Designing a minibinder for an MmcQ/YjbR family protein from Pandoraea

The target is an MmcQ/YjbR family DNA-binding protein from Pandoraea, and the chain shown may be one domain of it.

Target sequence: MPSTIRNSLVWVFDAFEHDESYLRKRMFGAEAAYVNGRQCLAVIDRDAPWDGLLVCTSHEHHASLMAEMPVLRPHPVLGKWLYMPQSEDTFEAVASRLTALVLAGDPRIGIEPKPRKPRKAANERVRRG

The binder is a small helical protein of 81 residues.

Starting design: NFEISEEEFEKMKRLFADVFLEKFADEDFTIDDFEEILYEKYGITERQFEAVERMFEEKFGGSFFEYLDEYLAEKEAEAAQ

All structures and verdicts here come from computer prediction; nothing has been measured. Whether any of these designs really binds is unknown.

In the starting model, the binder lays four helices and their connecting loops against the target. Phe16 and Phe20 on helix 1, Phe49, Val52 and Phe56 on helix 3, and Phe64 and Phe65 on helix 4 form a greasy surface, much of it around the target's Phe28. Helix 2 brings a run of acids, including Asp32, Asp33, Glu35 and Glu36, close to the target's Lys25, Lys114, Arg116 and Arg119. On helix 4, Glu66 and Asp69 add polar contacts near the target's Asp47 and Trp50.

Each mutant below is compared with the parent sequence, meaning the best design so far. A substitution is written as old residue, position, new residue, and always refers to the binder.

1. Q: Asp32 and Asp33 are neighbors on helix 2, facing the target. What happens with D32T + D33F?
A: The mutant is much less likely to bind, by the model, so the parent sequence stays. Asp32 forms salt bridges with the target's Lys25 and Arg116 and a hydrogen bond to Tyr34. Thr32 keeps hydrogen bonding to Tyr34 but loses both salt bridges. Asp33's side chain hydrogen bonds to the backbone of Lys114, whereas Phe33 packs against Pro113 and Lys114. A likely reason is the loss of negative charge beside basic target residues, though the two substitutions aren't separated.

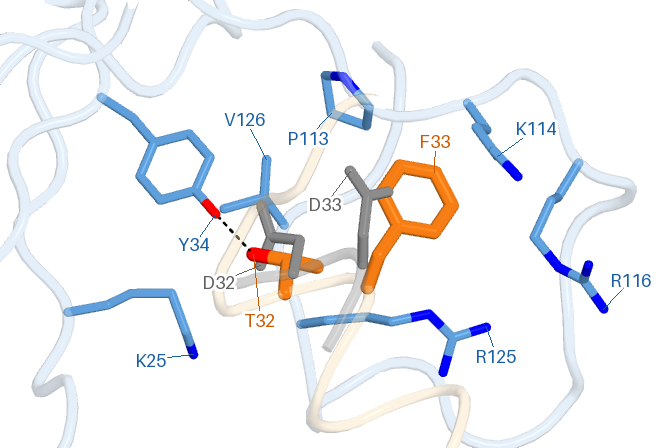
Close-up of D32T and D33F with target residues Lys25, Tyr34, Pro113, Lys114 and Arg116; old side chains gray, new ones orange, target blue. Dashes in these pictures mark polar contacts in a single prediction; the description keeps to bonds found in a majority of the models.

2. Q: Asp26 lies in the loop after helix 1, while Phe64 and Glu66 are on helix 4. How does D26M + F64Q + E66F compare?
A: It is inferior by the score, and the parent sequence is kept. Asp26 only grazes the target's Lys80, and Met26 has no lasting contact. Gln64 still packs on Phe28 and adds a backbone hydrogen bond there. Glu66 loses its side-chain hydrogen bond to the backbone of Asp47, and Phe66 merely brushes Trp50. Losing that polar contact for so little packing may contribute, but the three changes came together.

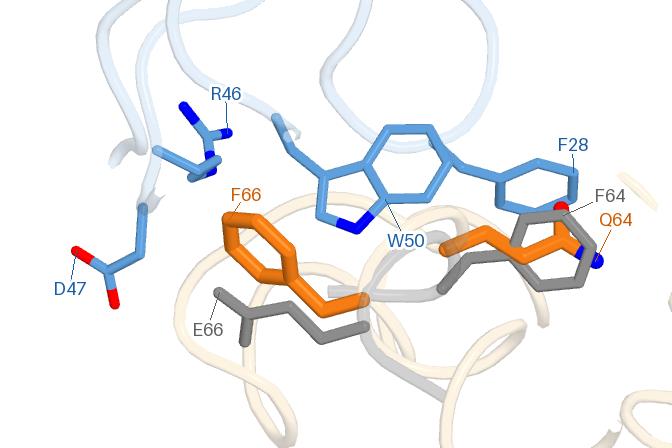
Close-up of E66F and F64Q with target residues Phe28, Arg46, Asp47 and Trp50.

3. Q: Consider D26V + F34Y + E35D, one change in the loop and two on helix 2. Is this mutant an improvement?
A: It is predicted to be beneficial, and all three substitutions enter the parent sequence. Val26 still touches Lys80 only lightly, and Tyr34 packs on the target's Met27 as Phe34 did. The clearest change is at position 35: Glu35 pairs with Arg116, while Asp35 forms salt bridges with Arg127 and Arg128. Keeping an acid among arginines may help, though the gain can't be assigned to one substitution. It comes despite losses elsewhere, including Glu66's hydrogen bond to Asp47.

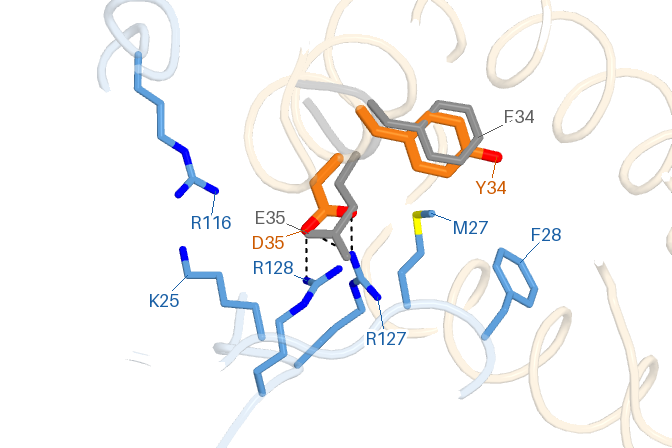
Close-up of E35D and F34Y with target residues Lys25, Met27, Phe28, Arg116, Arg127 and Arg128.

4. Q: Glu46 is on helix 3 and Asp69 on helix 4. What does E46N + D69F do to the new parent sequence?
A: The model expects it to be deleterious, so neither substitution is carried forward. Glu46 lies against the target's Arg125 and Arg127, and Asn46 keeps no steady contact. Asp69 hydrogen bonds to Trp50; Phe69 gives that up and packs on Pro49 and Val77 instead. Asparagine lacks the charge that suits nearby arginines, which may be part of the cost, but the contribution of D69F is not isolated.

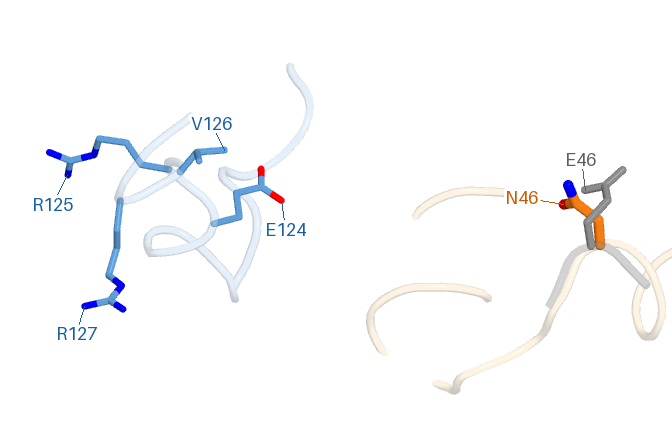
Close-up of E46N with target residues Glu124, Arg125, Val126 and Arg127.

5. Q: F20I is on helix 1, E53M on helix 3 and G62Q in the loop before helix 4. Does the trio help or hurt?
A: The mutant is less likely to bind, by the model, and the parent sequence remains in place. Phe20 packs on the target's Met27, Trp50 and Leu78, while Ile20 only grazes Leu78. Met53 still packs on Phe28 and reaches Met27, but cannot replace Glu53's side-chain hydrogen bond to the backbone of Phe28. Gly62 makes only faint contacts, and Gln62 has none that last. The smaller, non-aromatic residue at 20 may leave the pocket less well filled.

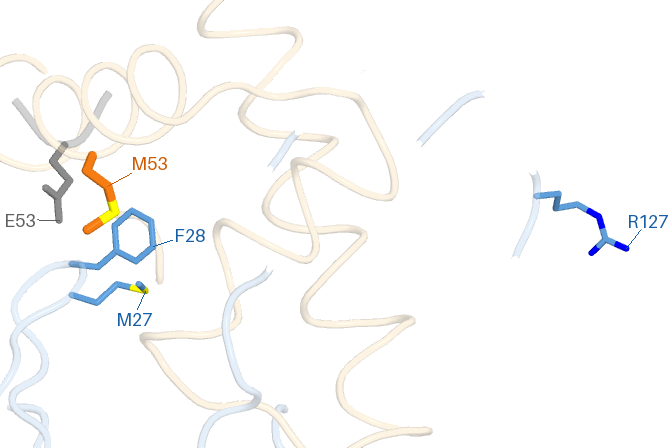
Close-up of E53M with target residues Met27, Phe28 and Arg127.

6. Q: Glu27 is in the loop leading to helix 2, and Asp32 is on that helix. How does E27L + D32S fare?
A: It is far inferior by the score, leaving the parent sequence unchanged. The binder also shifts on the target. Glu27 loses its salt bridge with Lys114, though Leu27 packs on Lys80 and Ile111. Asp32 loses its salt bridge with Lys25 and its packing on Tyr34 and Pro113; Ser32 scarcely meets Arg116 and Lys117. Removing two negative charges from a basic patch is a plausible cause, but the pair can't be split.

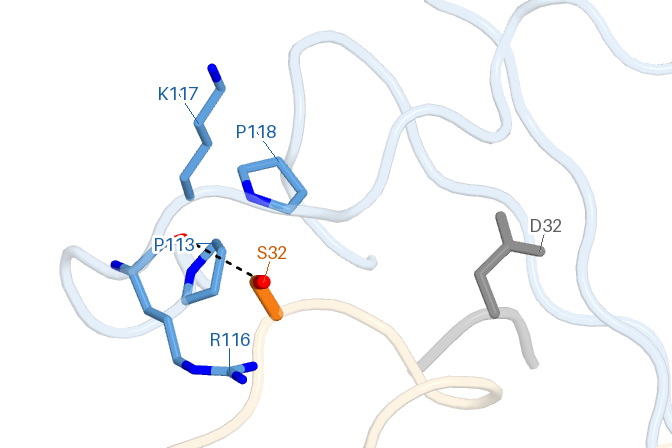
Close-up of D32S, with the old binder laid onto the new pose, and target residues Pro113, Arg116, Lys117 and Pro118.

7. Q: Ala25 sits in the loop after helix 1, and Glu57 near the end of helix 3. What is the verdict on A25G + E57R?
A: The mutant is superior by the score and becomes the parent sequence. Ala25 touches Val77, Leu78 and Lys80 only lightly, while Gly25 forms backbone hydrogen bonds with Gly79 and Lys80. Arg57 keeps the packing on the target's Ile5 but loses Glu57's hydrogen bond to Thr4. The new backbone bonds are a reasonable explanation, since glycine has no side chain to get in the way, although E57R may also contribute.

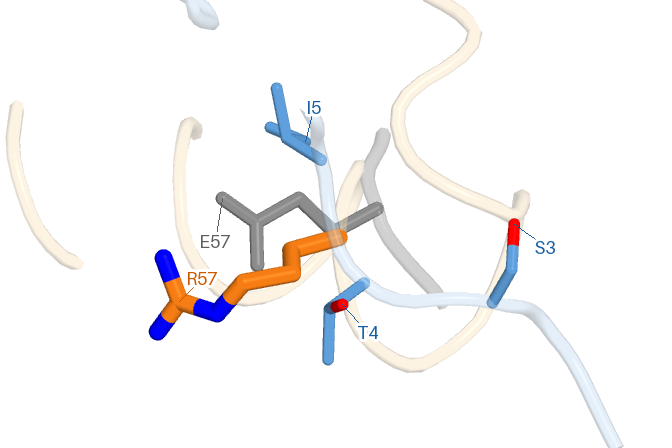
Close-up of E57R with target residues Ser3, Thr4 and Ile5.

8. Q: Next come L21T on helix 1, Y39F on helix 2 and E46Y on helix 3. What becomes of the interface?
A: The combination is predicted to be strongly deleterious, and the parent sequence holds. No reliable placement emerges, so new contacts can't be read. In the parent, Leu21 lightly touches Val77, Tyr39 touches Arg119 and Glu46 touches Arg128. Such slight contacts don't explain so large a drop, and no single substitution can be blamed.

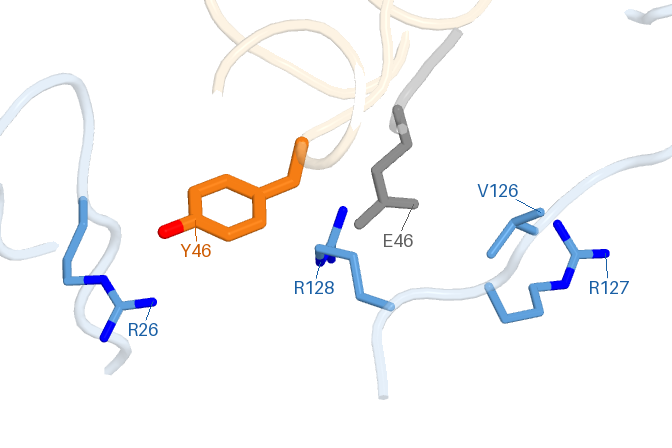
Close-up of E46Y, with the mutant laid onto the earlier design's pose, and target residues Arg26, Val126, Arg127 and Arg128.

9. Q: F24L and G25A are neighbors in the loop after helix 1, and E66A is on helix 4. Is the triple mutant better?
A: No, it is less likely to bind, by the model, and none of the three is kept. Phe24 packs on Met27, Leu78 and Trp81; Leu24 reaches Val77 and Leu78 only. Ala25 loses the backbone hydrogen bonds to Gly79 and Lys80, and Ala66 loses the salt bridge with Arg46. New salt bridges from Asp35 and Glu46 to Arg125 don't rescue the score. The lost polar contacts are a likely factor, alongside the smaller side chain at 24.

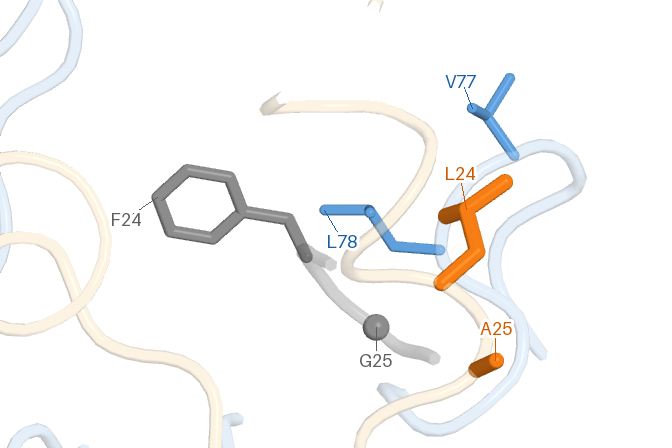
Close-up of F24L and G25A, with the old binder laid onto the new pose, and target residues Val77 and Leu78.

10. Q: Phe24 becomes isoleucine, and Ile31, at the start of helix 2, becomes phenylalanine. How does F24I + I31F score?
A: It is inferior, so the parent sequence is retained. Ile24 packs only on Trp81, losing Met27 and Leu78, though it gains a backbone hydrogen bond to Trp81. Phe31 keeps Ile31's contacts and adds Ala30 and Ala32. Phe20 also loses Trp50, and Gly25 loses its bond to Gly79. The reduced packing at 24 may outweigh the extra packing at 31, but the two effects are not measured apart.

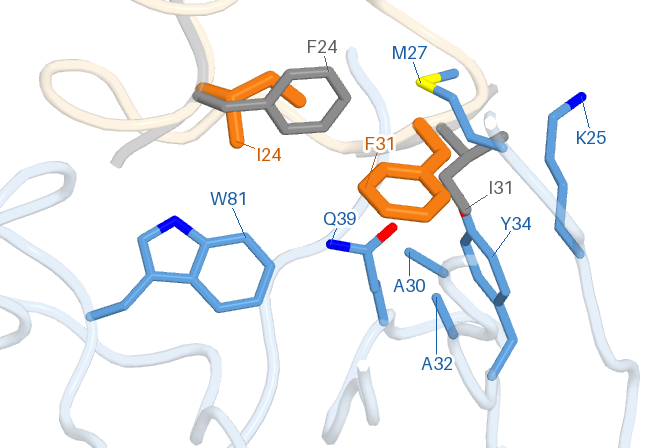
Close-up of I31F and F24I with target residues Lys25, Met27, Ala30, Ala32, Tyr34, Gln39 and Trp81.

11. Q: F16L is on helix 1, E46V on helix 3 and G62Q in the loop before helix 4. What does the model make of them together?
A: It rates the mutant much less likely to bind, and the parent sequence stands. The predicted placement is too uncertain to interpret. In the parent, Phe16 packs on the target's Phe28, while Glu46 and Gly62 make only light contacts. Losing an aromatic ring beside Phe28 may matter, but the contacts alone don't settle why the drop is so large.

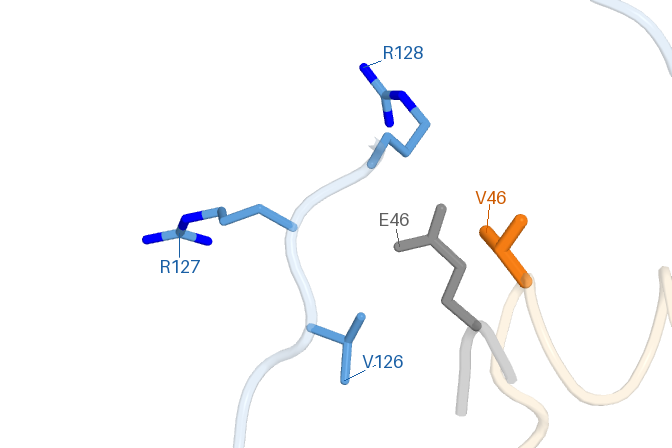
Close-up of E46V, with the mutant laid onto the earlier design's pose, and target residues Val126, Arg127 and Arg128.

12. Q: E53K on helix 3 and E66R on helix 4 each swap an acid for a base. What follows?
A: The pair is predicted to be highly deleterious, and the parent sequence is unchanged. Again the model finds no trustworthy placement. In the parent, Glu53's side chain hydrogen bonds to the backbone of Phe28, and Glu66 forms a salt bridge with Arg46. Arg66 would put like charge near Arg46, a plausible source of repulsion, though E53K could be equally responsible.

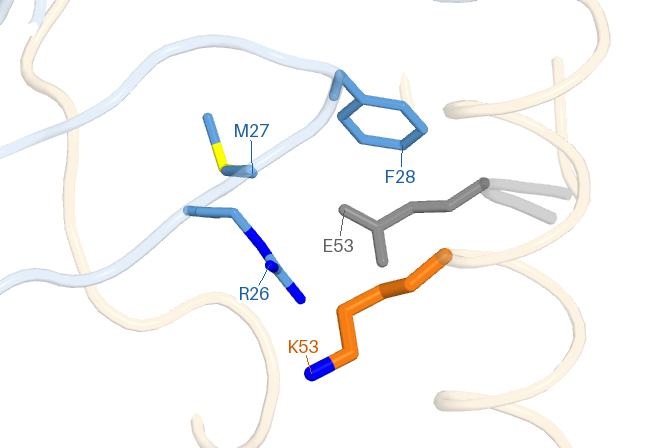
Close-up of E53K, with the mutant laid onto the earlier design's pose, and target residues Arg26, Met27 and Phe28.

13. Q: G25A + Y34F + E66D makes three modest changes, in the loop, on helix 2 and on helix 4. Are they tolerated?
A: Not according to the score, which places the mutant below the parent sequence. Phe34 still packs on Met27, and Asp66 still pairs with Arg46. Ala25 packs on Leu78 but loses the backbone hydrogen bonds to Gly79 and Lys80, and Phe49 no longer packs on Met27. The lost backbone bonds are the most visible candidate, without being proof.

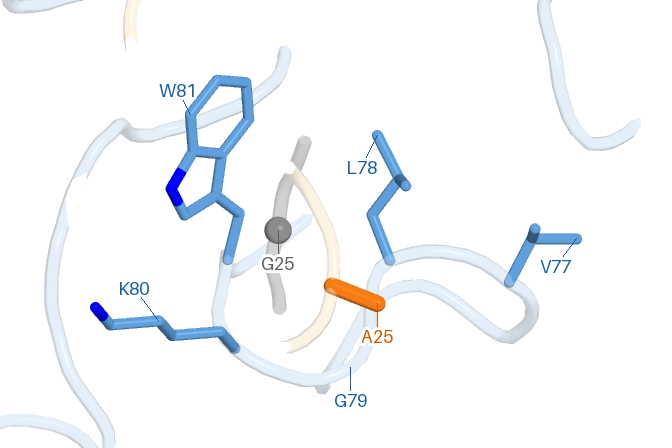
Close-up of G25A with target residues Val77, Leu78, Gly79, Lys80 and Trp81.

14. Q: F20V, G62I and F64M alter helix 1, a loop and helix 4. Does the interface hold?
A: The mutant is far less likely to bind, by the model, and is set aside. It has no dependable predicted placement. In the parent, Phe20 packs on Met27, Trp50 and Leu78, and Phe64 on Phe28, while Gly62 makes only faint contacts. Replacing two aromatic rings with non-aromatic side chains probably weakens this greasy surface, though G62I can't be excluded.

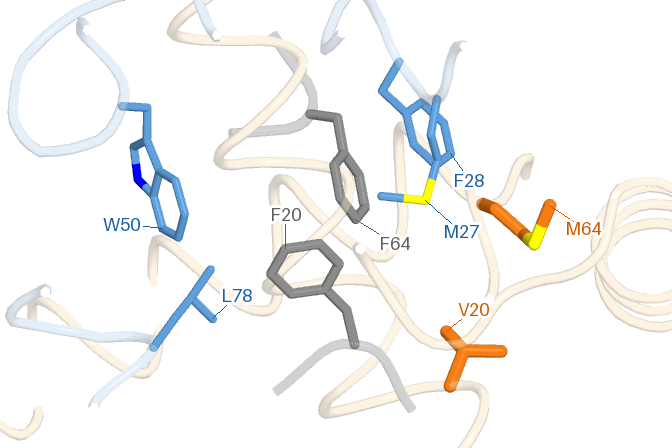
Close-up of F20V and F64M, with the mutant laid onto the earlier design's pose, and target residues Met27, Phe28, Trp50 and Leu78.

15. Q: G25A and E27Q fall in the loop, and I31Y at the start of helix 2. Do they improve the parent sequence?
A: They are predicted to be deleterious together, so it stays as it is. Tyr31 retains Ile31's contacts and adds Arg26, Ala30 and Ala32. Gln27, like Glu27, makes only light contacts. Ala25 once more lacks the backbone hydrogen bonds to Gly79 and Lys80, and Asp32 no longer packs on Pro113. Extra contact at 31 evidently does not make up for the whole set of changes; the lost bonds at 25 may be one reason.

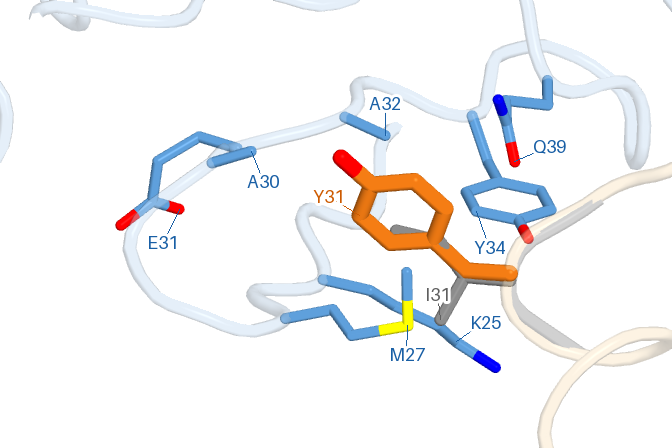
Close-up of I31Y with target residues Lys25, Met27, Ala30, Glu31, Ala32, Tyr34 and Gln39.

16. Q: D32K reverses a charge on helix 2, and L72F enlarges a side chain on helix 4. What is the result?
A: The mutant is far inferior by the score, and the parent sequence is kept. The binder shifts, and neither Lys32 nor Phe72 holds a steady contact. Asp32's salt bridge with Lys25 is gone, as are Leu72's packing on Val77 and Gly25's backbone bonds. A positive charge near Lys25 is likely unfavorable, but L72F may share the blame.

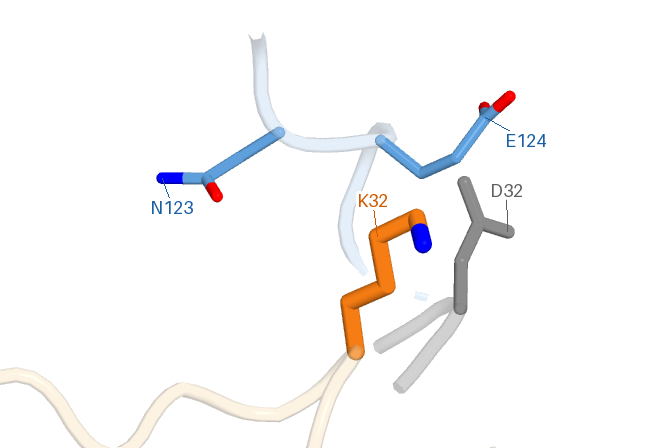
Close-up of D32K, with the old binder laid onto the new pose, and target residues Asn123 and Glu124.

The best design overall is therefore the parent sequence formed by A25G + E57R on top of D26V + F34Y + E35D. It is predicted to be better than the starting design.

Final design: NFEISEEEFEKMKRLFADVFLEKFGVEDFTIDDYDEILYEKYGITERQFEAVERMFREKFGGSFFEYLDEYLAEKEAEAAQ

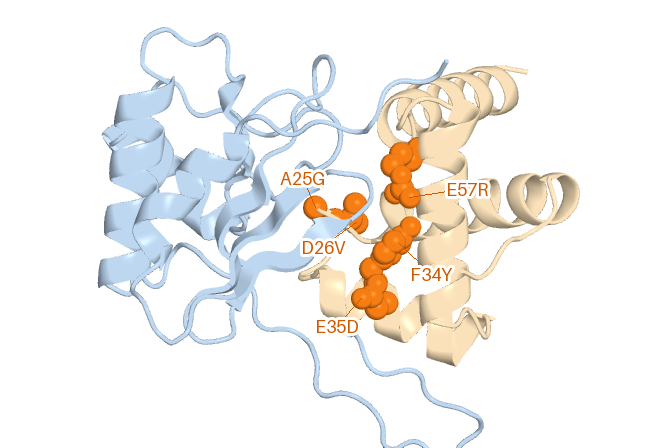
The whole final complex, with the target pale blue, the binder pale orange, and the side chains that differ from the start shown as orange spheres.

What this target wants from a binder

The predictions favor a broad aromatic surface around the target's Phe28, Met27, Trp50 and Leu78. Phe16, Phe20, Phe24 and Phe64 belong to it, and every mutant that replaces one of them scores worse, always alongside other changes. Phe49, Phe56 and Phe65 also pack here but were never varied.

Asp32 has the most consistent support: threonine, serine and lysine there all accompany large predicted losses. An acid at this position suits Lys25. Nearby, Asp33 and Glu36 meet Lys114, Arg116 and Arg119. Asp35 arrives with an improvement, but its contacts with arginines vary between models and are absent from the final one, so its role is less certain.

In the loop after helix 1, glycine at 25 is favored. Its backbone bonds to Gly79 and Lys80 disappear in all three mutants carrying G25A, and all three score worse. At 31, isoleucine is the safer choice, since larger aromatic residues add contacts without a better overall result.

On helices 3 and 4, the predictions favor keeping Glu53 for the backbone of Phe28, Glu66 for Arg46 and Asp69 for Trp50. Even E66D appears in a losing mutant, although its salt bridge survives. Arg57 is acceptable beside Ile5, and its own benefit is unproven.

The main things to avoid are losing or reversing negative charge near the target's basic residues, trimming the aromatic surface, and judging a substitution by added contacts alone. Most of these changes were tested in groups, so testing them singly would show which ones matter.